# Side chains at a nanobody interface with a DUF3293 protein

The target was a DUF3293 domain-containing protein from Deinococcus: MAFRAAVYGPPGWRFTLEPVRHGRPPWAPGGEAWAIVTAWNPAGQPQAEAENRAASAELDRALRALGRPARPVVNGSAPWEEEARLISGLDLTGAAALGRRFRQRAVLWGRGGRVALVWLEGGIVRTERSWVRRSGTPD

The starting binder was a 117-residue nanobody: EVQLVESGGGLVQPGRSLTLSCAASGFAVSKFAVGWYRQAPGKQRELVAAIVGTKLHYADSVKGRFTISRDNAKNSIYLQMNSLRPEDTALYYCAAKEFNIYGEMYWGQGTQVTVSS

The two are predicted to dock like this:
Amino acid sequence: MAFRAAVYGPPGWRFTLEPVRHGRPPWAPGGEAWAIVTAWNPAGQPQAEAENRAASAELDRALRALGRPARPVVNGSAPWEEEARLISGLDLTGAAALGRRFRQRAVLWGRGGRVALVWLEGGIVRTERSWVRRSGTPD
Amino acid sequence: EVQLVESGGGLVQPGRSLTLSCAASGFAVSKFAVGWYRQAPGKQRELVAAIVGTKLHYADSVKGRFTISRDNAKNSIYLQMNSLRPEDTALYYCAAKEFNIYGEMYWGQGTQVTVSS
């Protein structure tokens, strides 16, 4: 299962993807659209820290050109971390295009507490739908 | 397709050394994040050491005593364990994960390390 151990999101509100509804994240309280995109390790290939820093800077430039507010977040947890950006107001098509531009195999796209893992392989957009759940929250 | 096979476990006395090996097939170890986990009876599986890109990660309990390495030509991952202690007794698992992705962790079957007098 691609999502089972993965944790996402900003400091103070880390989350996992779950099959049942668990509420809404603080960045989308009204059901707003959002995405999480990384520029690190394109095509799933490890690269040096300097190259990953440069890729993130390029992502930041692209987001500024699109006029989209974004904040730094982290995909995963040590030792499997990748720097990423949480982006406001980006629709599914925009998230997919951005992920393809940075040669990513997948991106996250959400609306409120609903989230999809959006696979970009082979020119086909395939989604795996889930719900955000704040990590460490008792059930 | 992806397989990880651990070897090198055994019974050793405290203070001694042991080298674990993990033979990988179905992927190149140079292209994955790789590591070792361990699980003692009644406890949760915990990270011991990992290679992620060019970075090495170690659990605090093993820093200075254990060394992870890989050999790309042999497509293998190693854990050198020095100054072994009874609390290092566990089933040790080789693990691998594709970079930059929400992919699954691949696990070996594990190799038992028992540190006892």

Residues are numbered sequentially along each chain, not by an antibody scheme. All structures and binding outcomes were computed, and none was tested by experiment.

The site included a target loop bearing Pro79 and Trp80, surrounded by side chains from the nanobody's framework and its binding loops, CDR1, CDR2 and CDR3. CDR3 also reached the target's Asn41 to Pro46 loop, Arg105, and strand residues Ala106 and Leu117. Each variant was built on the best design so far, called the template, and compared with it.

## CDR3 across the target's loops and strands

The first variant had valine in place of Lys97, alanine in place of Phe99 and isoleucine in place of Tyr102. On the target, the lysine had touched Trp80, the phenylalanine Asn41, Gly44 and Pro46, and the tyrosine Tyr8, Ala106 and Leu117. With these substitutions, the predicted complex was about as tight as before, and the template stayed. Val97 still met target Trp80, Ala99 made little contact, and Ile102 lay against target Arg105 and Trp119. Gains and losses may have cancelled.

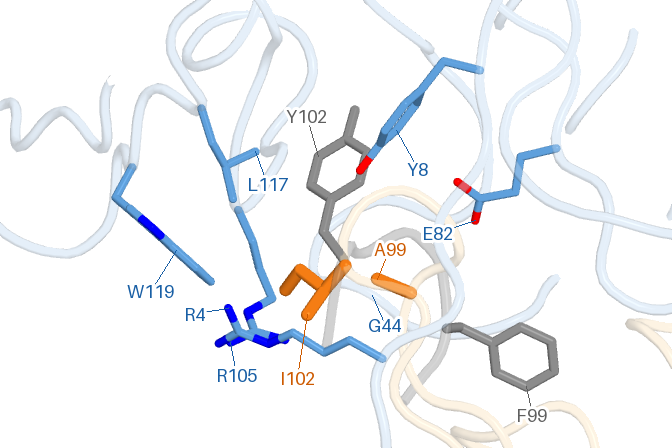
Isoleucine in place of Tyr102 and alanine in place of Phe99 near target Tyr8, Gly44, Arg105 and Trp119, with old side chains gray, new ones orange and target residues blue. Only one of the repeated predictions is pictured each time, with dashes for its possible hydrogen bonds; a bond that most other predictions lack is treated as absent in the text.

Next came glycine alone in place of Tyr102, removing the ring that lay against target Tyr8, Ala106 and Leu117. The predicted hold was far tighter, and this became the template. Gly102 only grazed the target, but binder Phe99 gained contact with target Glu82 and a backbone hydrogen bond to Arg105, while binder Asn100 bonded to the backbone of target Gly44. Glycine's small size and flexibility probably let the rest of CDR3 settle more closely.

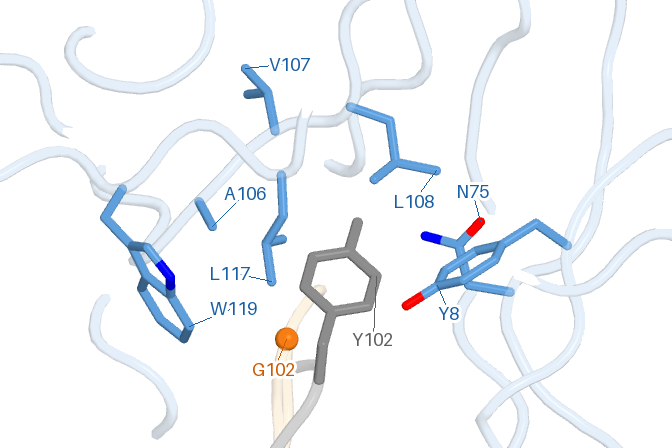
Glycine in place of Tyr102, near target Tyr8, Ala106, Leu117 and Trp119.

Another variant combined tyrosine in place of CDR1's Ala33, serine in place of Phe99 and tyrosine in place of Asn100. The alanine had touched target Trp80, and the phenylalanine the Asn41 loop and Glu82. The asparagine had hydrogen-bonded to target Glu82 and Gln104 and the backbones of Trp40, Asn41, Gly44 and Arg105. Swapped into the template, the set greatly impaired predicted binding and was dropped. Tyr33 and Ser99 formed hydrogen bonds to the target's Asn41 loop, but Tyr100 rested on target Arg105 and Trp119 without the old network. Binder Glu98 lost its salt bridge, and binder Ile101 left target Ile36 and Val107, suggesting that CDR3 had been displaced.

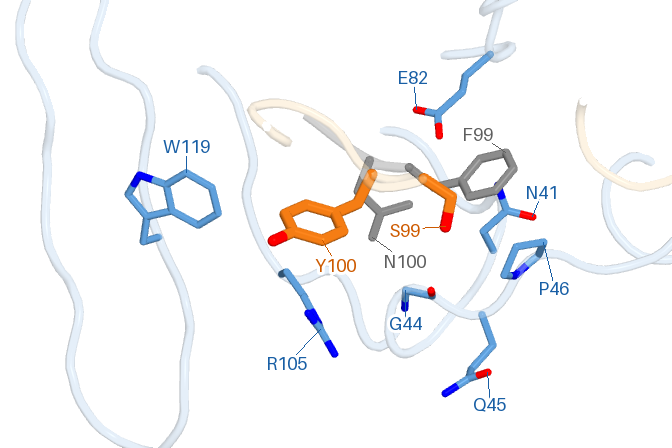
Tyrosine in place of Asn100 and serine in place of Phe99, near target Asn41, Gly44, Arg105 and Trp119.

Methionine was then tried in place of Phe99, whose ring met target Asn41, Gly44, Pro46 and Glu82. This variant was expected to surpass the template in binding, and replaced it. Met99 kept those neighbors and also reached target Trp80, while binder Asn100 nestled against target Gly44. A flexible, nonpolar chain may have fitted between the target loops better than a rigid ring.

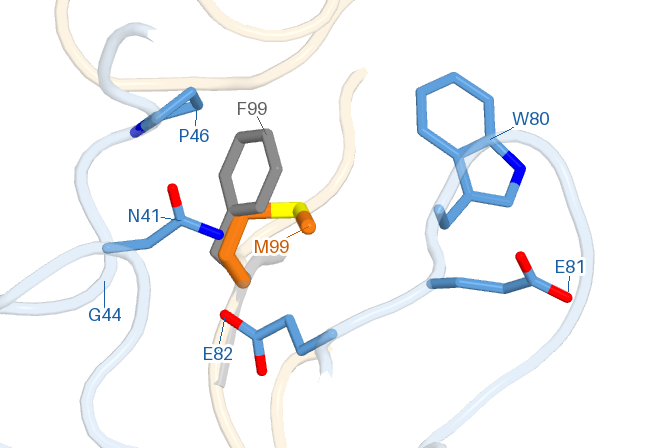
Methionine in place of Phe99, among target Asn41, Pro46, Trp80 and Glu82.

## The polar surface around target Arg105

Binder Glu98 formed a salt bridge with target Arg105. When arginine was introduced in its place, the modeled complex was about equally tight, and the template was kept. Arg98 lay against Arg105 despite their like charges, and binder Glu104 took over the salt bridge, which probably compensated.

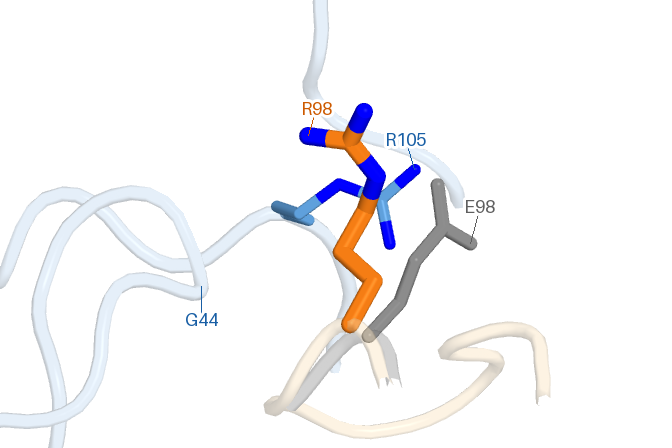
Arginine in place of Glu98, near target Gly44 and Arg105.

Glycine in place of Asn100 removed the side chain that bonded to the target's Asn41 loop, Glu82, Gln104 and Arg105. The predicted hold was neither clearly tighter nor looser, so the template stood. Gly100 kept a backbone hydrogen bond to target Glu82, and binder Ile101 gained contact with target Thr38. The asparagine's bonds may have done little more than repay the cost of stripping water from polar groups.

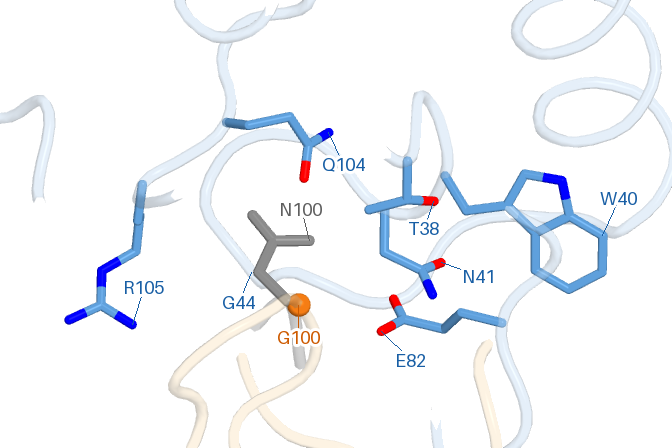
Glycine in place of Asn100, near target Thr38, Asn41, Glu82 and Gln104.

The next variant carried methionine in place of Phe32, arginine in place of Asn100 and phenylalanine in place of Met105. Phe32, in CDR1, had skimmed target Pro46, Asn100 had held its polar network, and Met105 had touched target Trp80. Together the substitutions severely impaired computed binding and were discarded. Met32 and Phe105 kept the old contacts, while Arg100 lay against target Trp119 and the like-charged Arg105. The binder's Glu98 salt bridge vanished, as did contacts from Ala50 to target Pro79 and Met99 to target Gly44. Bulk and charge at position 100 were plausible causes, though neither was isolated.

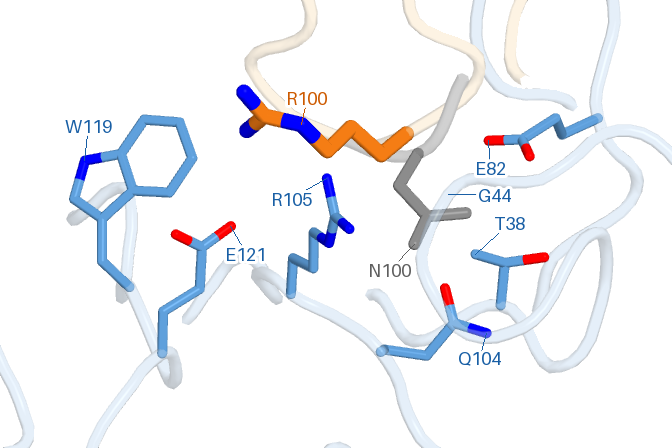
Arginine in place of Asn100, near target Glu82, Arg105 and Trp119.

Asparagine in place of Lys31, arginine in place of Glu98 and proline in place of Met105 altered residues that had met target Gln45, Arg105 and Trp80, respectively. This variant was expected to fall short of the template in binding and was set aside. Asn31 retained its contact, and Arg98 gained a salt bridge to target Glu121 and a hydrogen bond to the backbone of Ala43. Pro105 touched target Phe3 instead of Trp80, and binder Ile101 exchanged target Ile36 for Leu117. Since Arg98 alone had been neutral, the proline, which also restricts the backbone, was a reasonable suspect.

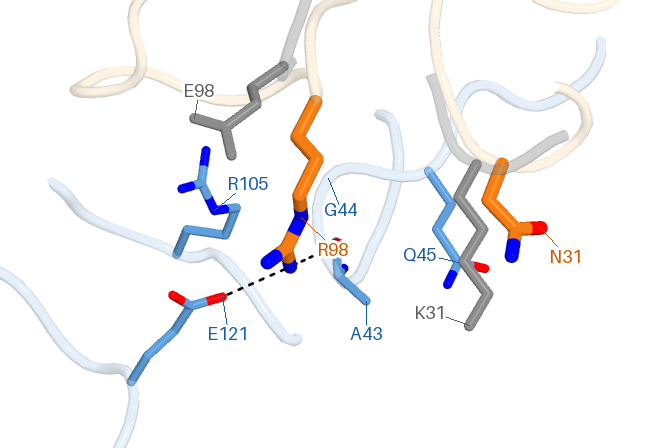
Arginine in place of Glu98 and asparagine in place of Lys31, near target Ala43, Gln45, Arg105 and Glu121.

## The target loop around Pro46

In CDR2, alanine was put in place of Gly53, which had lightly brushed target Pro46 and Gln47. The predicted complex was essentially no tighter or weaker, and glycine stayed. The added methyl group made fuller contact with both residues, apparently too small a gain to matter.

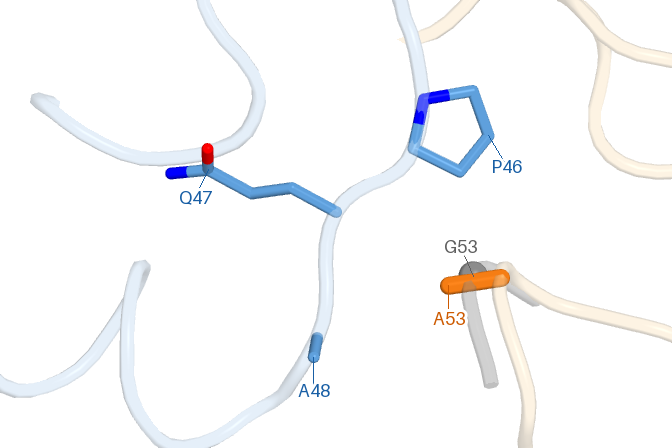
Alanine in place of Gly53, beside target Pro46, Gln47 and Ala48.

Histidine in place of Met99 came with phenylalanine in place of Asn100 and tryptophan in place of Gly103. The methionine had spanned target Pro46, Trp80 and their neighbors, the asparagine had made its hydrogen bonds, and the glycine had scarcely reached target Arg105. The modeled hold was far looser, and the template remained. His99 retained only target Asn41 and Pro46, Phe100 lay against target Arg105 and Trp119, and Trp103 met target Ala6. Binder Ala50 lost target Pro79. Again, a large residue at position 100 may not have fitted the asparagine's space, although the other substitutions could have contributed.

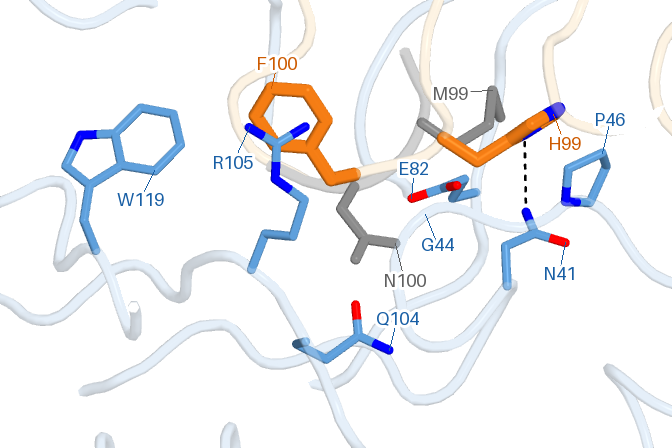
Phenylalanine in place of Asn100 and histidine in place of Met99, near target Asn41, Pro46, Arg105 and Trp119.

## Target Trp80 and the surrounding rim

Arginine was tried in place of Lys97, which lay against target Trp80. Swapped into the template, it impaired predicted binding and was not kept. Arg97 preserved both the charge and the contact, so the contacts did not explain the loss.

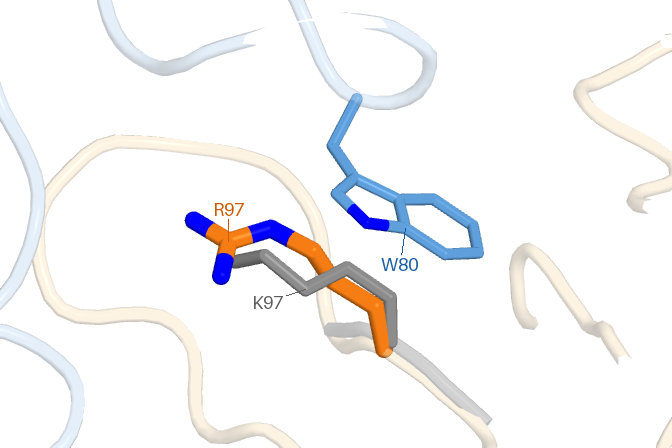
Arginine in place of Lys97, beside target Trp80.

A further variant had glutamate in place of Val34 and tryptophan in place of both Lys97 and Glu98. The valine had been at the edge of target Trp80, the lysine against it, and Glu98 paired with target Arg105. The variant was expected to bind far less well than the template and was dropped. Glu34 made no lasting contact, Trp97 met target Trp80, and Trp98 met target Gly44 and Arg105. Binder Ala33 and Tyr37 lost their packing against Trp80, and binder Leu47 shifted to it from target Pro79. The substitutions together probably distorted the cradle around this loop.

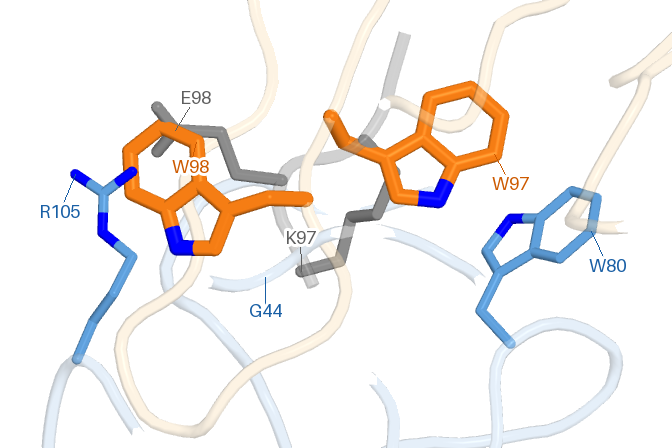
Tryptophan in place of both Glu98 and Lys97, near target Gly44, Trp80 and Arg105.

Asparagine was then tested alone in place of Lys31, the CDR1 neighbor of target Gln45. The computed complex was about as tight as before, and lysine stayed. Asn31 made the same contact, suggesting a tolerant position and adding to the suspicion of Pro105 in the earlier combination.

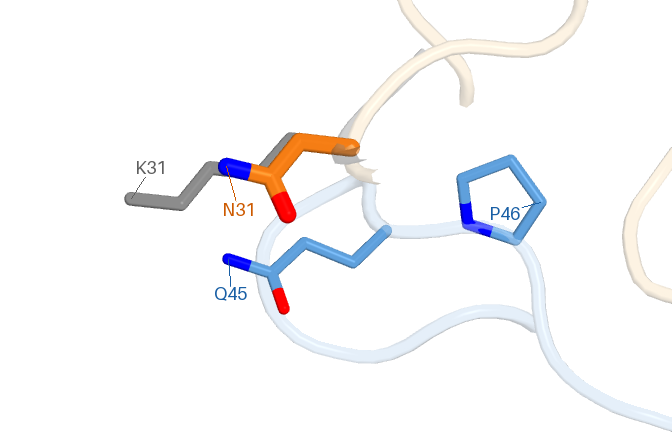
Asparagine in place of Lys31, near target Gln45 and Pro46.

Glycine in place of Ala33 was combined with arginine in place of Glu98 and glycine in place of Asn100. The old residues had supplied, respectively, contact with target Trp80, the salt bridge to Arg105 and the polar network around Glu82. The predicted hold was tighter, and this became the template. Gly33 only skimmed target Pro46 and Trp80. Arg98 lay against target Arg105, binder Glu104 supplied the salt bridge, and Gly100 kept its backbone bond to target Glu82. Arg98 and Gly100 had each been neutral alone, so the gain could have come from Gly33 or from the combination.

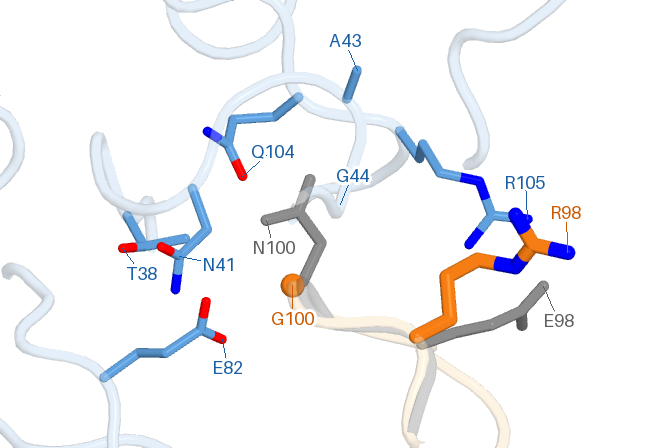
Glycine in place of Asn100 and arginine in place of Glu98, near target Asn41, Gly44, Glu82 and Arg105.

Leucine was put in place of Met105, another neighbor of target Trp80. The swap did not appreciably alter predicted binding, and methionine stayed. Leu105 kept that contact and formed a backbone hydrogen bond with target Phe3. Binder Trp107 reached target Met1 and Phe3, and binder Glu104 reached Arg4. Covering Trp80 seemed to matter more than these additions at the target's N-terminus.

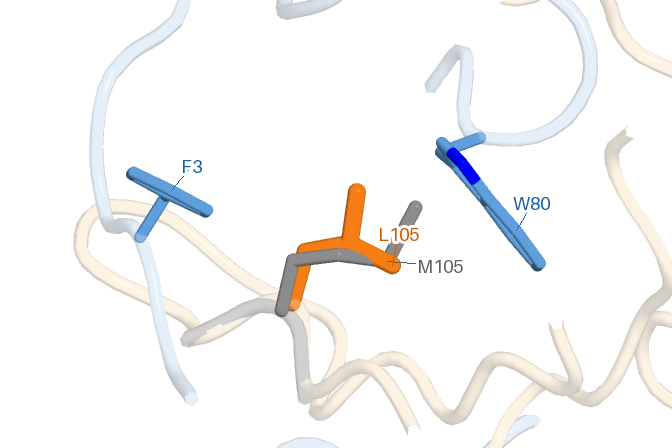
Leucine in place of Met105, near target Phe3 and Trp80.

## The interface as a whole

The best design carried Gly33, Arg98, Met99, Gly100 and Gly102, and was predicted to bind far better than the start, with a confidently modeled interface.

Its sequence was: EVQLVESGGGLVQPGRSLTLSCAASGFAVSKFGVGWYRQAPGKQRELVAAIVGTKLHYADSVKGRFTISRDNAKNSIYLQMNSLRPEDTALYYCAAKRMGIGGEMYWGQGTQVTVSS

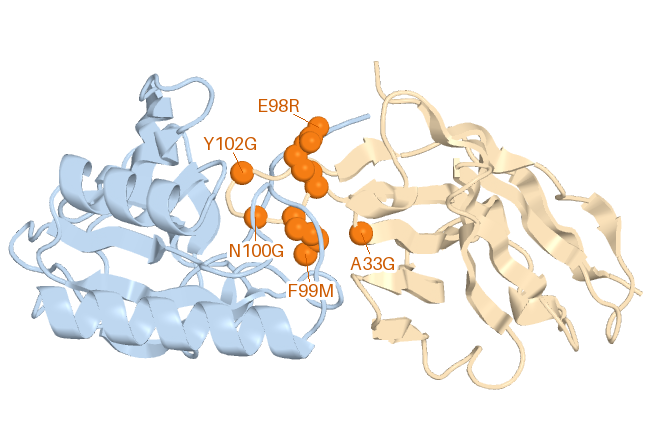
The final complex, with the target pale blue, the binder pale orange and side chains that differ from the start as orange spheres.

The predictions favored a binder that cradled target Pro79 and Trp80 with Tyr37, Leu47, Ala50, Val52, His57, Lys97 and Met105. Lysine was preferred to arginine at 97, and either methionine or leucine served at 105. In CDR3, they favored flexible, nonpolar methionine at 99 and glycine over tyrosine at 102, the largest gain from a single substitution. Binder Ile101, never varied, covered a largely nonpolar target patch including Tyr8, Ile36, Val107 and Leu108. Target Arg105 was paired with a binder glutamate, at either 98 or 104, while positions 31 and 53 tolerated the substitutions tried.

Position 100 accepted asparagine or glycine, whereas every variant with a bulky residue there was predicted to bind far worse. Such bulk, proline at 105, and tryptophans at 97 and 98 alongside glutamate at 34 were the choices to avoid, although each was tested only in combination.